Side-chain changes in a minibinder against a Comamonadaceae peptidoglycan-binding domain

The binder covered a largely helical surface of a peptidoglycan-binding domain-containing protein from Comamonadaceae, where small nonpolar side chains lay among polar and basic ones. All structures were modelled, and each change's effect on binding was judged by computation rather than measured.

Target sequence: MADSSGSVWVARFPTSNQTSDLIASFRTKVESFIAALQAGGASVSISATLRPPKRAYLMHYAWRIARENLDAATVPAMAGVDIEWVHRGATGAVNAGAARVAANQMVAGYSIVYAPALTSRHSEGRAIDMTITNYSGKAFNNATGTSTTVTTAAQLHALGATYGVYKLVSDPPHWSDDGH

Starting binder, with 71 residues: QDDIDDIDFDSLSEEELDRLLRGWKKEFYRKRRELIEAAIAAGKTNIDKDSIGAALAQKSFAEFYRREFGR

Folding the sequences together gives this model.
Amino acid sequence: MADSSGSVWVARFPTSNQTSDLIASFRTKVESFIAALQAGGASVSISATLRPPKRAYLMHYAWRIARENLDAATVPAMAGVDIEWVHRGATGAVNAGAARVAANQMVAGYSIVYAPALTSRHSEGRAIDMTITNYSGKAFNNATGTSTTVTTAAQLHALGATYGVYKLVSDPPHWSDDGH
Amino acid sequence: QDDIDDIDFDSLSEEELDRLLRGWKKEFYRKRRELIEAAIAAGKTNIDKDSIGAALAQKSFAEFYRREFGR
Repeated sequence: MADSSGSVWVARFPTSNQTSDLIASFRTKVESFIAALQAGGASVSISATLRPPKRAYLMHYAWRIARENLDAATVPAMAGVDIEWVHRGATGAVNAGAARVAANQMVAGYSIVYAPALTSRHSEGRAIDMTITNYSGKAFNNATGTSTTVTTAAQLHALGATYGVYKLVSDPPHWSDDGH
Repeated sequence: QDDIDDIDFDSLSEEELDRLLRGWKKEFYRKRRELIEAAIAAGKTNIDKDSIGAALAQKSFAEFYRREFGR
């Protein structure tokens, strides 16, 4: 029996924080960049890598019901996500308000700020959210082995670019294999 | 299981439902902020915002509704 939409879903299909869940081509680049940072004495804290497509589906449709008033009955099914988006009261009548409240609980639980896409660099395993600290004024080898002093965030972004790890400036922790 | 299905939302105006949702969200985000700030103060460097959000989302909207409407 399908579980009703709502807060029970927020913990399911958690976003990874492991580089091993990145696609192989990007994983190699990210691991080389992190190794160079750590060798130069910087600290790296990874907060997100792969967003499972099932989680992306849940986030996307919760947002559309909660914020865009999508009719819960129109949400397409996804294999392996046994969710019931339509809520019903004791008489069996559709309770659209309950569906909207449940979707709002999900949006809040996911901490969604912007309308989430069904596919993204995170859902493709092509993005990493990480915070790099303790780098200013230190030297790091770039991808060709040249020692580079990094003082500014722009210089940190340029260092990452030599490894094929590109910063999305508008999303502070976000790096990807194409800068998006 | 959240018991929001037992609430007759059709008896609420759109303004009433919007007010309830705003009130609930305000409380939710305040608590989330407090938990994140406490983790920072404790010296944590790997704060898992998704786990905090998931734990707070388990709090029942129906309990919030009853408190605000006295039911």

The binder's N-terminal loop and two helices lay around the target helix spanning Gly97 to Gly109. Each trial was compared with the parent sequence, the best design up to that point, and its changes were carried forward only where stated.

In trial 1, A54S and F61R produced a large predicted loss. In the binder's second helix, Ala54 had rested against target Val10 and Phe61 against target Val101. The variant could not be placed confidently, so its contacts were unknown, although polar groups plausibly suited these valines poorly.

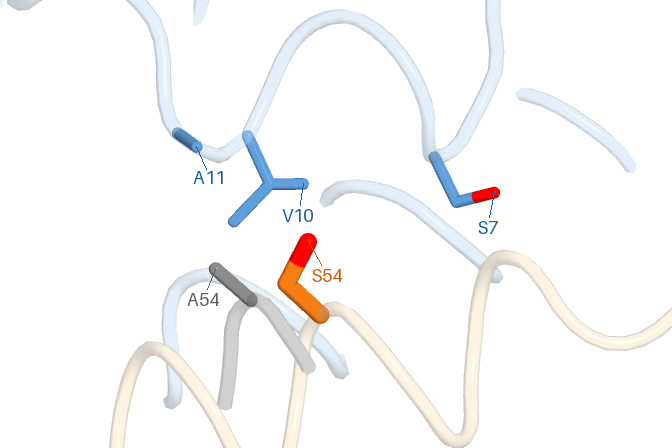
A54S near target Ser7, Val10 and Ala11, with the old side chain gray, the new one orange and target residues blue. Only one of the repeated predictions is pictured each time, with dashes for its possible hydrogen bonds; a bond that most other predictions lack is treated as absent in the text.

Trial 2 combined E14Q and N46I and was predicted to be neutral. Binder residue 14 only grazed target Arg100 in either form. The new loop isoleucine reached target Asn17, and neighbouring binder residues gained contacts, without evident benefit.

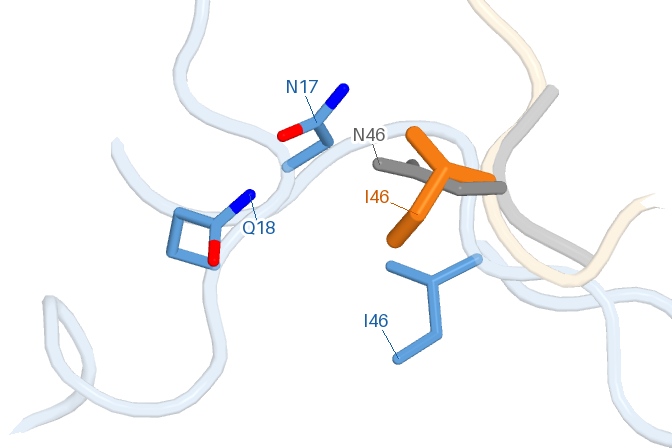
N46I near target Asn17, Gln18 and Ile46, with the old binder overlaid on the new pose.

E37A and S51K, in trial 3, gave a predicted gain and were both carried forward. Neither helical position touched the target consistently before or after, so the contacts did not explain the result.

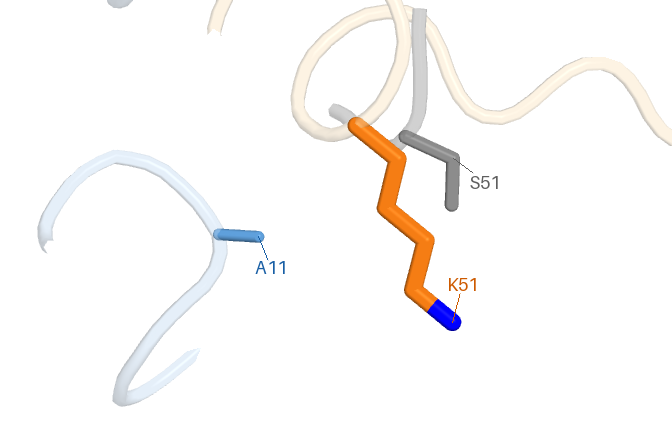
S51K near target Ala11, with the old binder overlaid on the new pose.

Trial 4 introduced K25E alone, which was predicted to be beneficial and joined the parent sequence. Lys25, in the binder's first helix, had hydrogen-bonded to target Asn104 but held a positive charge near target Arg67. Glutamate gave up Asn104 and formed a salt bridge with Arg67, and this switch from repulsion to attraction probably accounted for the gain.

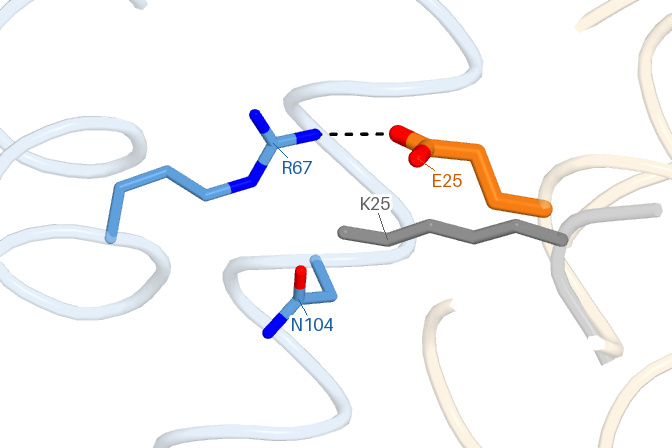
K25E beside target Arg67 and Asn104.

With D5Q and A54V, the trial 5 variant was predicted to bind far worse. Binder Asp5 had hydrogen-bonded to target His87 and, through its backbone, to target Asn95; glutamine did neither. Val54 still met target Val10 but lost a backbone bond to target Ser7, and the salt bridge from binder Asp50 to target Arg55 also disappeared. Either change could have been responsible.

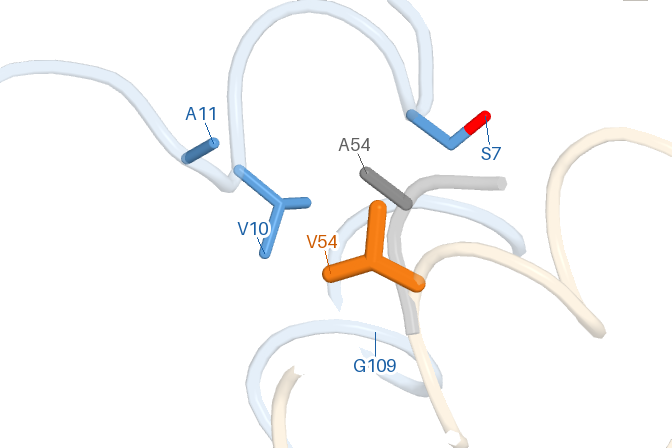
A54V among target Ser7, Val10, Ala11 and Gly109.

F9L and L17N brought a large predicted loss in trial 6. Leucine covered the same target residues as the loop's Phe9, namely Gly97, Ala98 and Val101, while Asn17 lost light contact with target Arg100 and Val101. Binder Asp5 also lost its bond to target Asn95. Reduced nonpolar bulk may have loosened the loop, though the contacts offered only a partial explanation.

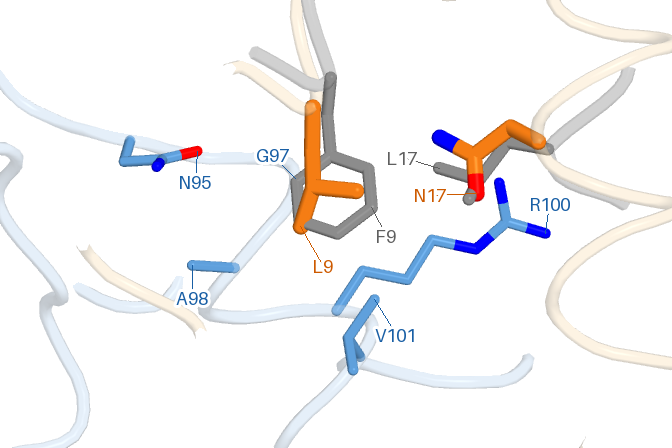
F9L and L17N near target Asn95, Gly97, Ala98, Arg100 and Val101.

Trial 7 paired Y29Q with A54Y and was predicted to be deleterious. Gln29 hydrogen-bonded to the backbone of target Ala108 instead of packing against it. Tyr54 lay against target Ser7 and Val8, losing Val10 and the backbone bond to Ser7. Nearby binder Ala57 parted from target Gln105, suggesting that the ring displaced the second helix.

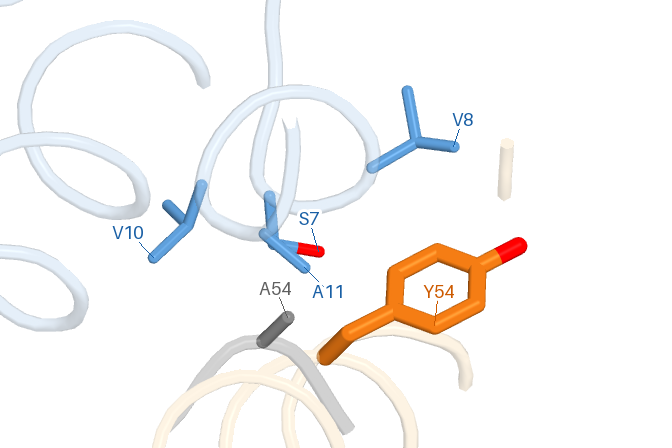
A54Y near target Ser7, Val8, Val10 and Ala11.

D5E and D50A, in trial 8, were predicted to be strongly deleterious. The longer Glu5 kept only the hydrogen bond to target His87, and both it and binder Ile7 lost backbone bonds to target Asn95. Ala50 could not form the salt bridge with target Arg55 and no longer nestled against target Val10 and Ala11. Two separate anchors thus appeared to weaken together.

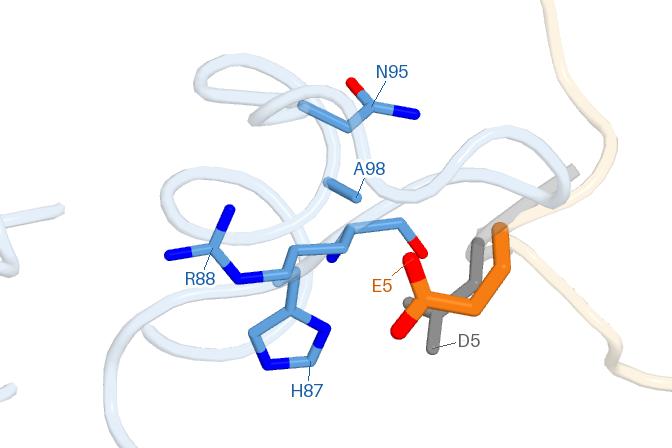
D5E near target His87, Arg88, Asn95 and Ala98.

Trial 9, with F9Y and S60V, yielded a predicted gain, and both changes entered the parent sequence. Tyrosine preserved the ring's contacts with target Gly97, Ala98 and Val101 and also reached target Asn95, a polar neighbour compatible with its hydroxyl. Binder position 60 stayed clear of the target. Tyr9 was the more obvious explanation, but it was not tested alone.

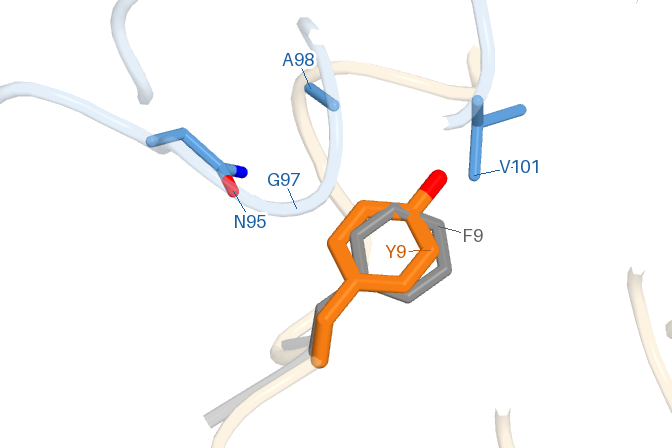
F9Y against target Asn95, Gly97, Ala98 and Val101.

D3S and G53S left predicted binding about the same in trial 10. Binder residue 3 had no lasting contact in either form. Ser53 touched target Gly109 and hydrogen-bonded to its backbone, perhaps merely replacing a bond to water.

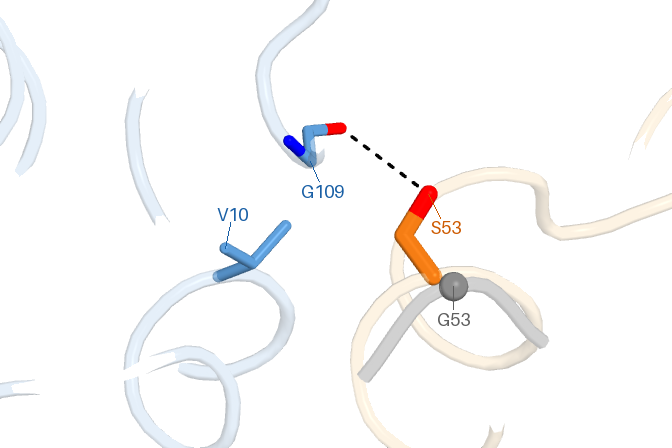
G53S near target Val10 and Gly109.

The trial 11 variant, carrying W24A and Y29K, was predicted to bind worse. In the binder's first helix, Trp24 had covered target Gln105 and Ala108, while Tyr29 had lain against Ala108 and bonded to its backbone. Neither replacement held a contact, consistent with broad rings being useful over this small target side chain.

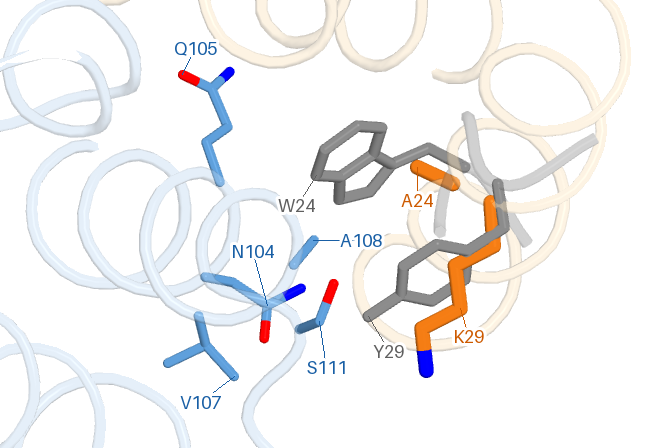
W24A and Y29K near target Asn104, Gln105, Val107, Ala108 and Ser111.

In trial 12, Q58A and A62L were predicted to be neutral. Binder Gln58 had hydrogen-bonded to target Gln105, which alanine only brushed, and position 62 remained out of contact. The bond appeared dispensable.

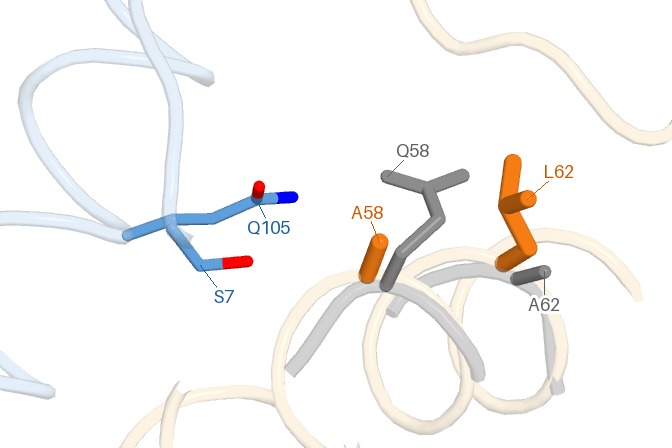
Q58A and A62L, with target Ser7 and Gln105.

Trial 13 combined D18N with Q58A and made little predicted difference. Binder Asp18 had formed a salt bridge with target Arg100 in the starting design, but this was already absent from the parent sequence, and asparagine added no contact. Losing the bond to target Gln105 was again tolerated.

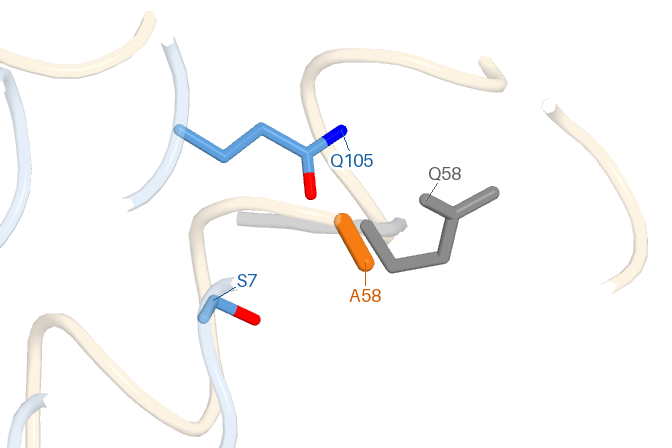
Q58A near target Ser7 and Gln105.

A large predicted loss followed L21Y and R32N in trial 14. Binder Leu21 had fitted against target Arg100, Val101 and Asn104, and binder Arg32 had hydrogen-bonded to target Ser111 and the Gly109 backbone. No reliable model of the complex emerged. Tyrosine may have crowded its site, or asparagine may have been too short.

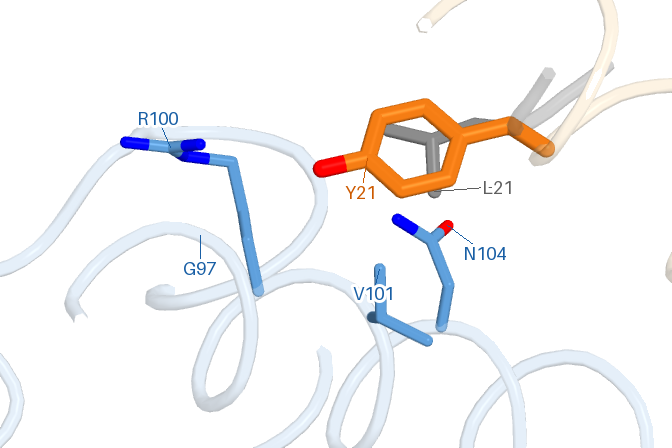
L21Y near target Gly97, Arg100, Val101 and Asn104.

For E25M and A57M, in trial 15, the predicted loss was large. Met25 lay against target Asn104 but, being uncharged, forfeited the salt bridge with target Arg67. Met57 pressed on target Ser7 and Gln105, which alanine had only skimmed. Lost attraction, crowding or both may have contributed.

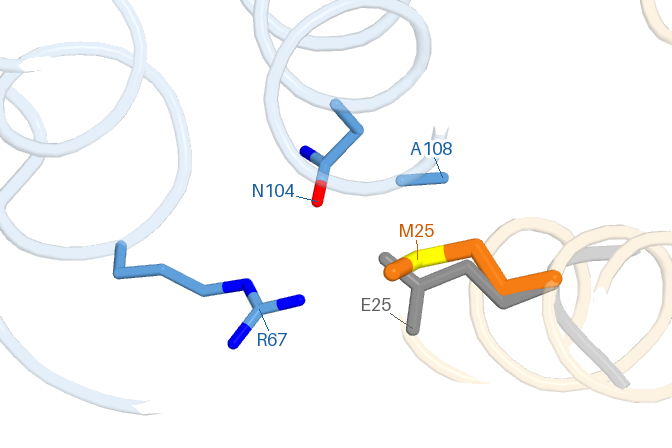
E25M near target Arg67, Asn104 and Ala108.

Trial 16 tested E25D and Q58M, and the variant was predicted to bind far worse. Asp25 kept the salt bridge with target Arg67 and added a bond to target Asn104, so a negative charge here did not guarantee a good result. Met58 traded the bond to target Gln105 for contact with target Ser7, and binder Arg32 lost its bond to target Gly109. The shorter acid or the methionine may have shifted the fit.

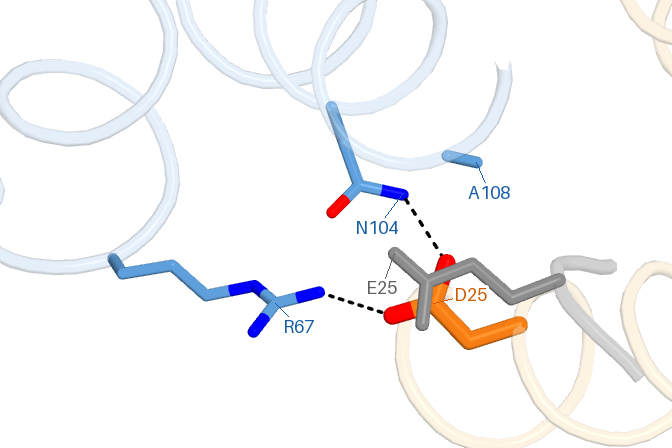
E25D near target Arg67, Asn104 and Ala108.

I4L and L17W were predicted to be neutral in trial 17. Leu4 lost isoleucine's contacts with target Val101 and Ala102. Trp17 spread over target Gly97, Arg100 and Val101, while binder Leu21 lost the latter two, so contacts seemed to be redistributed rather than added.

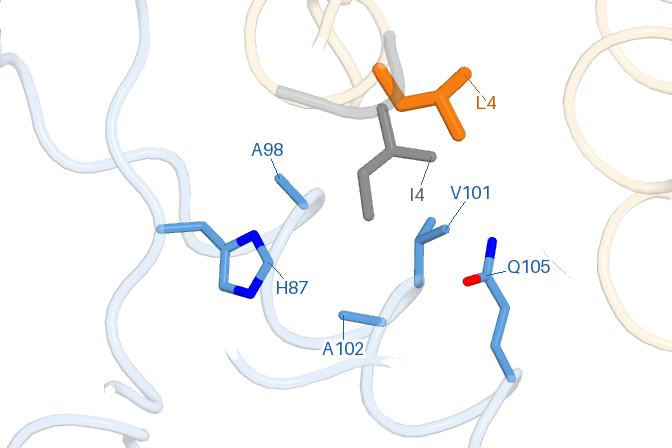
I4L near target His87, Ala98, Val101, Ala102 and Gln105.

The best design came from trial 9 and carried F9Y, K25E, E37A, S51K and S60V. It was predicted to bind far better than the starting binder, with a confidently modelled interface in which binder Lys51 now touched target Ala11.

Final sequence: QDDIDDIDYDSLSEEELDRLLRGWEKEFYRKRRELIAAAIAAGKTNIDKDKIGAALAQKVFAEFYRREFGR

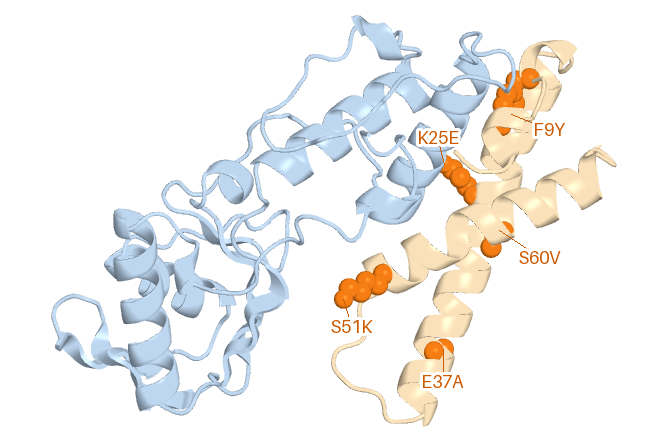
The final complex, with the target pale blue, the binder pale orange and side chains differing from the start shown as orange spheres.

Overall, the predictions favored nonpolar cover over the target's central helix: binder Ile4, Tyr9, Leu21 and Phe61 around target Val101, and the rings of binder Trp24, Phe28 and Tyr29 over target Ala108. At the margins they favored binder Glu25 facing target Arg67, Asp50 facing target Arg55, Asp5 beside target His87 and Asn95, and the long Arg32 reaching target Gly109 and Ser111. Binder position 54 did best as alanine, close to target Ser7, whereas position 58 did not need its hydrogen bond.

The predictions argued against lysine near target Arg67, removal of the binder's aromatic rings, larger residues at position 54 and altered side-chain lengths at acidic positions 5 and 25. Only the first of these was tested in isolation, so the others remained inferences from paired changes.